Editing an antibody Fv against D-ribose pyranase

The target is D-ribose pyranase from Bacillales: MKKAGILHPEMSHLVASLGHTDYVVLGDKGYPVPDHTKRIDLGITEDLPTVLQVLKVIETEFTIDRMIVTEEMLDISPERYKVLQQSYPNILFEKVTHQEFKELTNHSKGIIKTGDTCPYANMIIVSG

The starting Fv, numbered sequentially along each chain, is: VH: QVQLVQSGAEVKKPGSSVKVSCKASGGTLSNQSKSWVRQAPGQGLEYLGWIAAFPGSPKYNEKFKGRVTITADKSTSTAYMELSSLRSEDTAVYYCARPPATTPSDEGVNYWGQGTMVTVSS VL: DVVMTQSPLSLPVTLGQPASISCRSSQSLVDDYGESSLYWFQQRPGQSPRRLIYKASNRASGVPDRFSGSGSGTDFTLKISRVEAEDVGVYYCMQGFSSPPTFGQGTKLEIK

Co-folded model of the target and the binder:
């Protein structure tokens, strides 16, 4: 029986399949998932899980090259961005607009959809 | 102090190409997307396209697809916009910028380059 | 493409008086979070544009509180409560909802 790490079979497979420069999207509750993108729905209810909780689970599974967040996170949800900077002080954060973020999603390896209620909490995690 | 510095003005003949550079100096500008916008004399603003540092694949306004090429050189923190098959209507000031949604809340500055005048005349 | 229509295109204002600029989009700009992806920029003579308002109603850092934005969906307004000499320039609305981003025609504000 698996005791630790990612216990969700589809999420474990997705993360294990990431090659160098592949990326996944961690989506908040409000983030629309494109029809043709691999989708893993983890949201049980509001804020369960959050994007931060999912990120904490996956952070040990591979080397993170960078994280991509939105300008709108900095504008509308600045406290979330400060938590990320404090928790990941050595990670490169690239900023794009929400529209650009949605364009990048089309080439991701998959989207892990959470129950996070923080607006613009979406993140791209790039495998190193 | 963080800045976007663009290459100098150019005078071009119809049918030729122009390549405008935009160099980021200092700070975190190298890890942010760059947009290209132009302004014809006495006219409004028109979007050309953008490029993110990762994955480095540009996106274009369909109006200019096939004539515009946007690239980035991470080692020099420089983005480039090349416009080919120039016409007189391409006479404009060309700006590089952080995306229009950019706020200076954490970093204090809206970043538009100083602009590059491109004049297309026979 | 989303068409952005500004009115008026020319706005002479007496110093110290209010000013109002309208912007209308050809489609709703409401994004996934209920925010309208509408931005206002100011371009002073001989300068690059600078952002005044993001997401319809939020002032950018360093923008005086005499500037305010309002509206949602398709109809938006930029107001200046008391015009100062430094406010001379061209004002643009822009949508960031749909690719490509598009701008209004601009409104030239002048002191009469």
């Amino acid at each position: 029986m698996k005791k630790a790490g990612i216990l969700h079979p589809e999420m474990s497979h997705l993360v294990a399949s990431l090659g160098h420069t592949d990326y996944v999207v961690l989506g908040d509750k409000g983030y629309p998932v494109p029809d043709h993108t691999k989708r893993i729905d983890l949201g049980i209810t509001e804020d369960l899980p959050t994007v931060l909780q999912v990120l904490k689970v996956i952070e040990t599974e591979f080397t993170i090259d960078r994280m991509i967040v939105t300008e709108e996170m900095l504008d509308i949800s600045p406290e979330r961005y400060k938590v990320l900077q404090q928790s990941y002080p050595n990670i490169l954060f690239e900023k794009v607009t929400h529209q650009e973020f949605k364009e990048l999603t089309n080439h991701s390896k998959g989207i892990i959809k959470t129950g996070d209620t923080c607006p613009y909490a979406n993140m791209i995690i790039v495998s190193g | 102090q963080v800045q976007l510095v663009q290459s100098g003005a150019e005078v071009k003949k119809p049918g030729s190409s122009v390549k405008v550079s935009c160099k980021a100096s200092g700070g975190t500008l190298s890890n942010q997307s760059k947009s290209w916008v132009r302004q014809a004399p006495g006219q409004g603003l028109e979007y050309l396209g953008w490029i993110a540092a990762f994955p480095g694949s540009p996106k274009y306004n369909e109006k200019f697809k096939g004539r515009v090429t946007i690239t980035a050189d991470k080692s020099t923190s420089t983005a480039y916009m090349e416009l080919s098959s120039l016409r007189s209507e391409d006479t404009a000031v060309y700006y590089c910028a952080r995306p229009p949604a950019t706020t200076p809340s954490d970093e204090g500055v809206n970043y538009w380059g100083q602009g590059t005048m491109v004049t297309v005349s026979s | 493409d989303v068409v952005m229509t500004q009115s008026p295109l020319s706005l002479p204002v007496t110093l110290g008086q209010p000013a109002s600029i309208s912007c209308r989009s050809s489609q709703s700009l409401v994004d996934d979070y209920g925010e309208s992806s509408l931005y206002w920029f100011q371009q002073r003579p001989g300068q690059s544009p600078r952002r005044l308002i993001y997401k319809a109603s939020n002032r950018a850092s360093g923008v005086p509180d005499r500037f305010s934005g309002s509206g949602s969906g398709t109809d938006f307004t930029l107001k200046i409560s008391r015009v100062e000499a430094e406010d001379v320039g061209v004002y643009y609305c822009m949508q960031g909802f749909s690719s490509p981003p598009t701008f209004g025609q601009g409104t030239k504000l002048e002191i009469k």

Every structure and binding outcome here is a prediction, and nothing has been measured.

1. The first mutant is VH A53T + VH A101K. VH A53 hydrogen-bonds through its backbone to target E94, and VH A101 has no lasting contact. Basically, the pair pushes predicted binding downward, so the starting Fv remains the baseline. The threonine adds hydrogen bonds to target R66 and E94, but the lysine lands near target K95. Repulsion between those positive charges may outweigh the new bonds, though neither edit is tested alone.

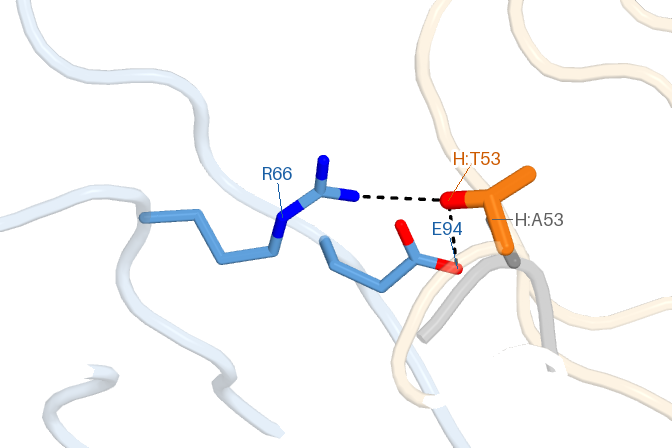
VH A53T beside target R66 and E94, with the old side chain gray, the new one orange and target residues blue. Throughout, dashed lines are the polar contacts of just the one model drawn; a bond that most other predictions lack is treated as absent in the text.

2. VH S33I replaces a serine that hydrogen-bonds to target E100 and pairs backbone to backbone with target K95. On this binder, the edit is predicted to loosen binding, and it is dropped. The isoleucine finds no steady partner and the pose shifts. VH K34 picks up the target K95 backbone, but VH Q32, W50 and A53 lose contacts. A bulkier side chain without a hydroxyl probably disturbs how this loop sits.

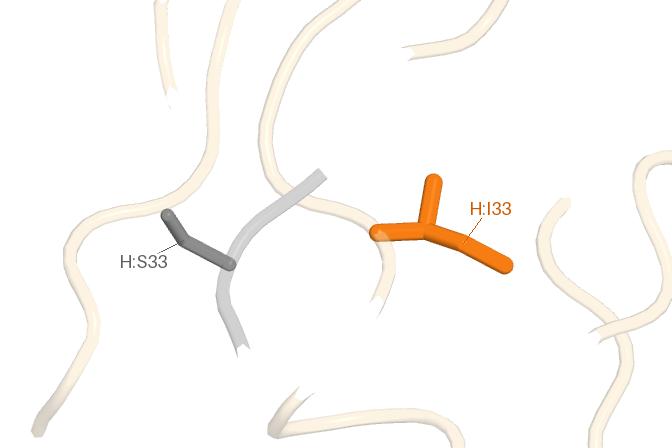
VH S33I, with the old binder laid onto the new pose.

3. Next is VH S35T + VH F54P + VL Y33N. VH S35 grazes target E100, while VH F54 rests against target T21, Y23, R66 and V126. VL Y33 hydrogen-bonds to target D28 and N122 and nestles among G30, H98, P119 and Y120. By the model's reckoning, this mutant is a far weaker binder than the baseline. It cannot be placed reliably on the target. Losing both well-seated aromatic rings is the likely cause, but their effects can't be separated.

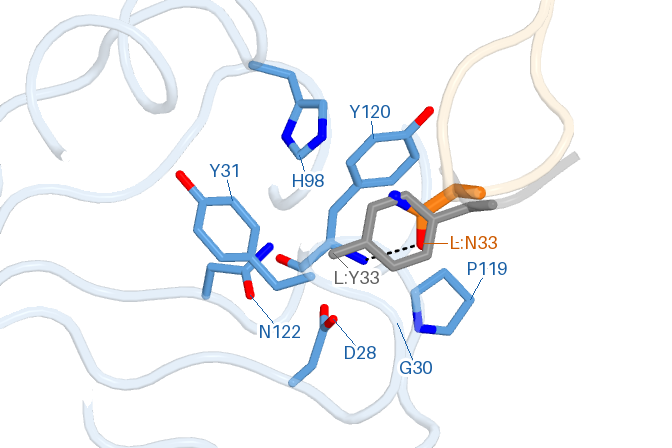
VL Y33N with target residues including D28, H98, Y120 and N122.

4. VL S98Y + VL P101Y changes a serine that skims target Q99 and a proline with no steady contact. The mutant is expected to bind on par with the baseline, which stays. VL Y98 holds nothing, VL Y101 only brushes target T97, Q99 and E100, and the VL F97 backbone gains a hydrogen bond to target Q99. The new rings seem too peripheral to matter.

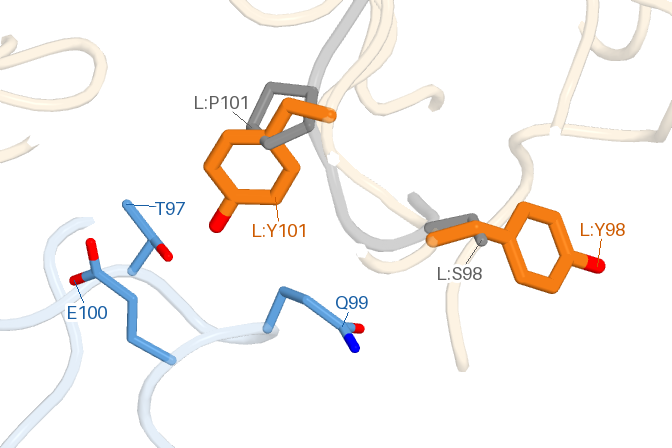
VL S98Y + VL P101Y with target T97, Q99 and E100.

5. VH F54W + VH A101P + VL Y33F enlarges the ring by target Y23, replaces an unengaged alanine, and removes the tyrosine hydroxyl by target D28 and N122. Basically, the set pushes predicted binding sharply downward. No dependable pose emerges. Phenylalanine cannot make the tyrosine's side-chain hydrogen bonds, which may explain this, but an oversized tryptophan or a loop-stiffening proline could also contribute.

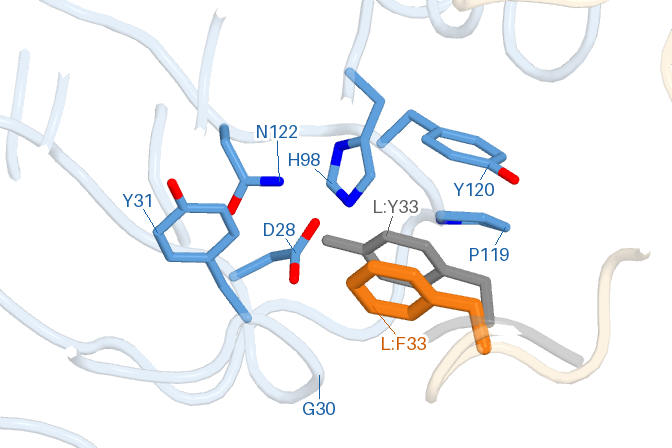
VL Y33F laid onto the earlier design's pose, with target residues including D28, Y120 and N122.

6. In VH P99Q + VH T102Y + VL S98Q, the old proline lightly touches target T97, the threonine has no stable contact, and the serine grazes target Q99. The mutant is predicted to bind much like the baseline and is not kept. VH Q99 lies against target E71 and T97, VH Y102 skims target E71, and VL Q98 still grazes target Q99. The extra contact brings no evident benefit.

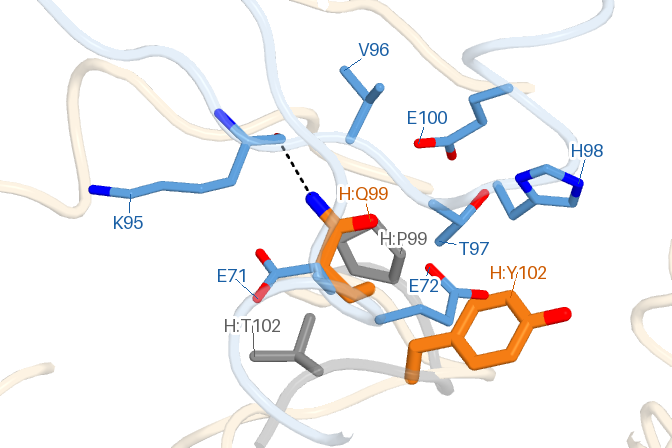
VH P99Q + VH T102Y with target residues including E71, K95 and T97.

7. VH N31D changes a residue that leans on target L92 and shares a backbone hydrogen bond with target K95. By the model's reckoning, it is a stronger binder, and it becomes the baseline. The aspartate keeps the L92 contact but not the backbone bond. Neighboring VH Q32 now hydrogen-bonds to the backbone of target F93 and K95 and sits against E94. That grip on the target strand plausibly outweighs the loss of a salt bridge between VL K55 and target E72.

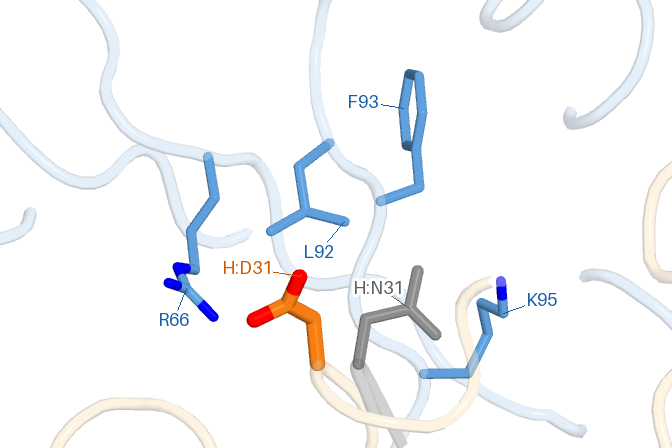
VH N31D with target R66, L92, F93 and K95.

8. VH Q32E puts an acid in place of that glutamine along target F93, E94 and K95. The mutant is predicted to show weaker binding than the baseline, so the glutamine stays. The glutamate only brushes target E94 and K95, although the VL K55 salt bridge returns. The likely problem is that a carboxylate cannot donate hydrogen bonds to backbone carbonyls and is repelled by target E94.

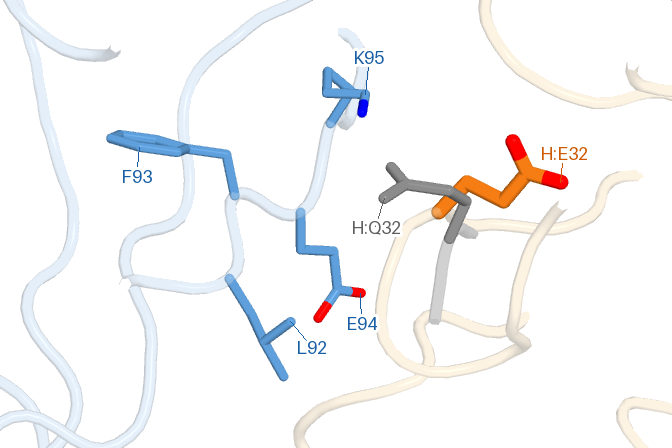
VH Q32E with target L92, F93, E94 and K95.

9. VH F54L + VH G108H changes the ring against target T21, Y23, R66 and V126, plus a glycine with no steady contact. Basically, the pair pushes predicted binding upward, and both edits are carried forward. The leucine contacts target Y23, I68, L104 and V126, VH P55 settles against target Y23, and VL K55 regains its salt bridge. A flexible aliphatic side chain probably fits this hydrophobic patch better. The histidine stays unengaged, though an indirect contribution is possible.

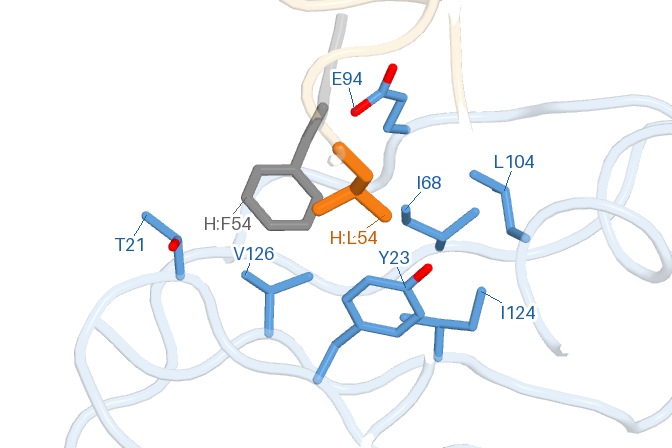
VH F54L with target residues including Y23, I68, L104 and V126.

10. VH D31E + VL Y33R lengthens an aspartate that now only skims target R66, L92 and E94, and replaces the tyrosine bonded to target D28 and N122. This binder is predicted to hold the target far more loosely than the baseline. There is no trustworthy pose to inspect. Every mutant that replaces VL Y33 has ended this way, which points to the tyrosine as an anchor, although it is never edited alone.

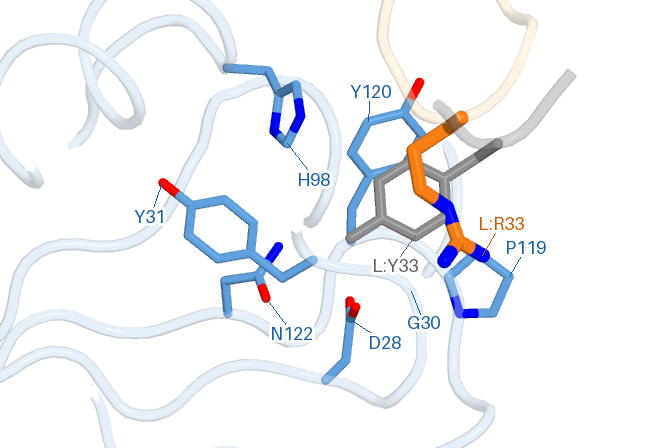
VL Y33R with target residues including D28, H98, Y120 and N122.

11. VL F97V shrinks a residue in marginal contact with target Q99. By the model's reckoning, this is a stronger binder, and it takes over as the baseline. The valine's contact is just as marginal, so local interactions don't explain the gain. Elsewhere, VH Q32 meets target K95 and VH L54 reaches target I124, perhaps reflecting a small adjustment in how the Fv sits.

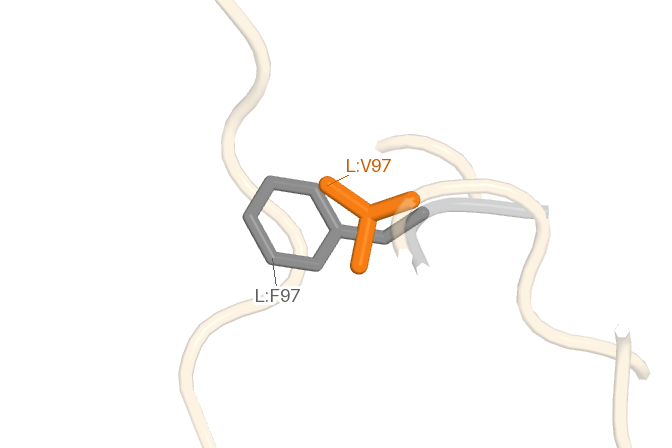
The old and new side chains of VL F97V.

12. Now take VH S33I + VH A101S + VL E35Q. Here VH S33 hydrogen-bonds with target E94 and the K95 backbone, VH A101 grazes target L74, and VL E35 rests on target Y120. The mutant is predicted to bind more strongly than the baseline, and all three edits are kept. VH S101 and VL Q35 contact what their predecessors did, and VH I33 again has no steady partner. VH D31, Q32 and A53 lose contacts, but VH K34 now forms a salt bridge with target E71 and lies against V96 and E100. Recruiting that lysine may be the benefit. Since VH S33I alone lowers predicted binding in mutant 2, its effect may depend on the surrounding sequence, or the accompanying edits may compensate.

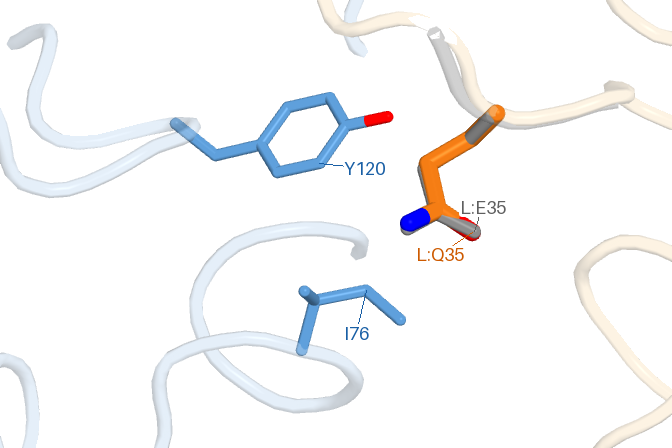
VL E35Q with target I76 and Y120.

13. In VH A52F + VH T102V + VH E107Y, the old alanine brushes target V96, the threonine sits against target L74, and the glutamate has no stable contact. Basically, the set pushes predicted binding steeply downward and is dropped. VH F52 reaches target L104, VH V102 engages target Y81 and K95, and VH Y107 contacts target L74. Meanwhile, VH Q32 loses its hold on target E94 and the K95 backbone, and VH K34 leaves target V96. The added bulk may pry these more useful contacts apart.

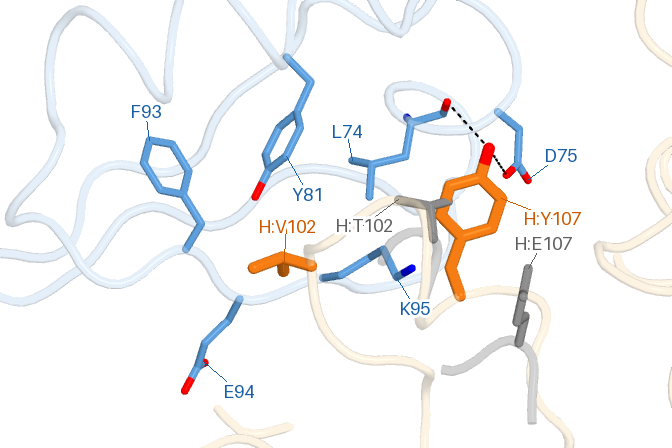
VH T102V + VH E107Y with target residues including L74, Y81 and K95, the old binder laid onto the new pose.

14. Consider VH A53Q + VL D32W + VL Y54K. The VH A53 backbone bonds to target R66. VL D32 touches target P32, hydrogen-bonds to H98 and forms a salt bridge with K102, while VL Y54 holds target D75 and I76. The mutant is predicted to bind far more loosely, so the baseline stands. The pose shifts, with VH Q53 skimming target R66, VL W32 resting on target G30 and VL K54 pairing with target D75. That pairing probably cannot repay the loss of the aspartate's polar contacts, the VH Q32 bond to target K95 and the VH K34 bridge to target E71.

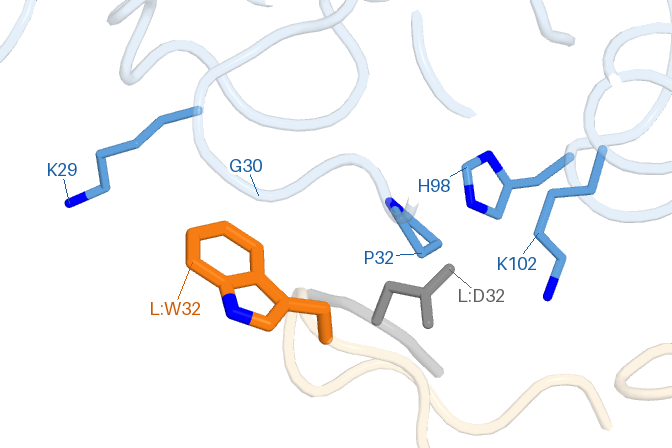
VL D32W with target K29, G30, P32, H98 and K102.

The best design overall is mutant 12, which has a confidently modelled interface and is predicted to bind far better than the start. It carries VH N31D + S33I + F54L + A101S + G108H and VL E35Q + F97V.

Its sequence is: VH: QVQLVQSGAEVKKPGSSVKVSCKASGGTLSDQIKSWVRQAPGQGLEYLGWIAALPGSPKYNEKFKGRVTITADKSTSTAYMELSSLRSEDTAVYYCARPPSTTPSDEHVNYWGQGTMVTVSS VL: DVVMTQSPLSLPVTLGQPASISCRSSQSLVDDYGQSSLYWFQQRPGQSPRRLIYKASNRASGVPDRFSGSGSGTDFTLKISRVEAEDVGVYYCMQGVSSPPTFGQGTKLEIK

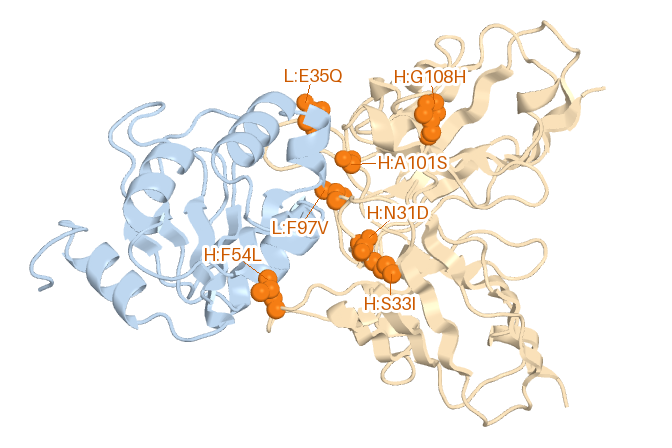
The whole final complex, with the target pale blue, the binder pale orange and side chains that differ from the start as orange spheres.

On VH, the predictions favor a neutral hydrogen-bond donor at Q32 for the target backbone at K95, and a positive side chain at K34 for target E71 and E100. They also favor a medium-sized aliphatic residue at VH L54 against target Y23, I68, L104 and V126, with VH W50 and P55 alongside.

On VL, they favor keeping Y33, with both ring and hydroxyl, at the site formed by target D28, H98, Y120 and N122, and keeping the acidic VL D32 for target H98 and K102. Basic VL R51 and K55 complement target D75 and E72, with VL Y54 beside them.

The things to avoid are replacing VL Y33, putting an acid at VH 32, and probably placing a positive charge near target K95. Larger side chains at the rim bring no clear predicted gain, and mutants that win new contacts while dislodging both VH Q32 and K34 fare far worse.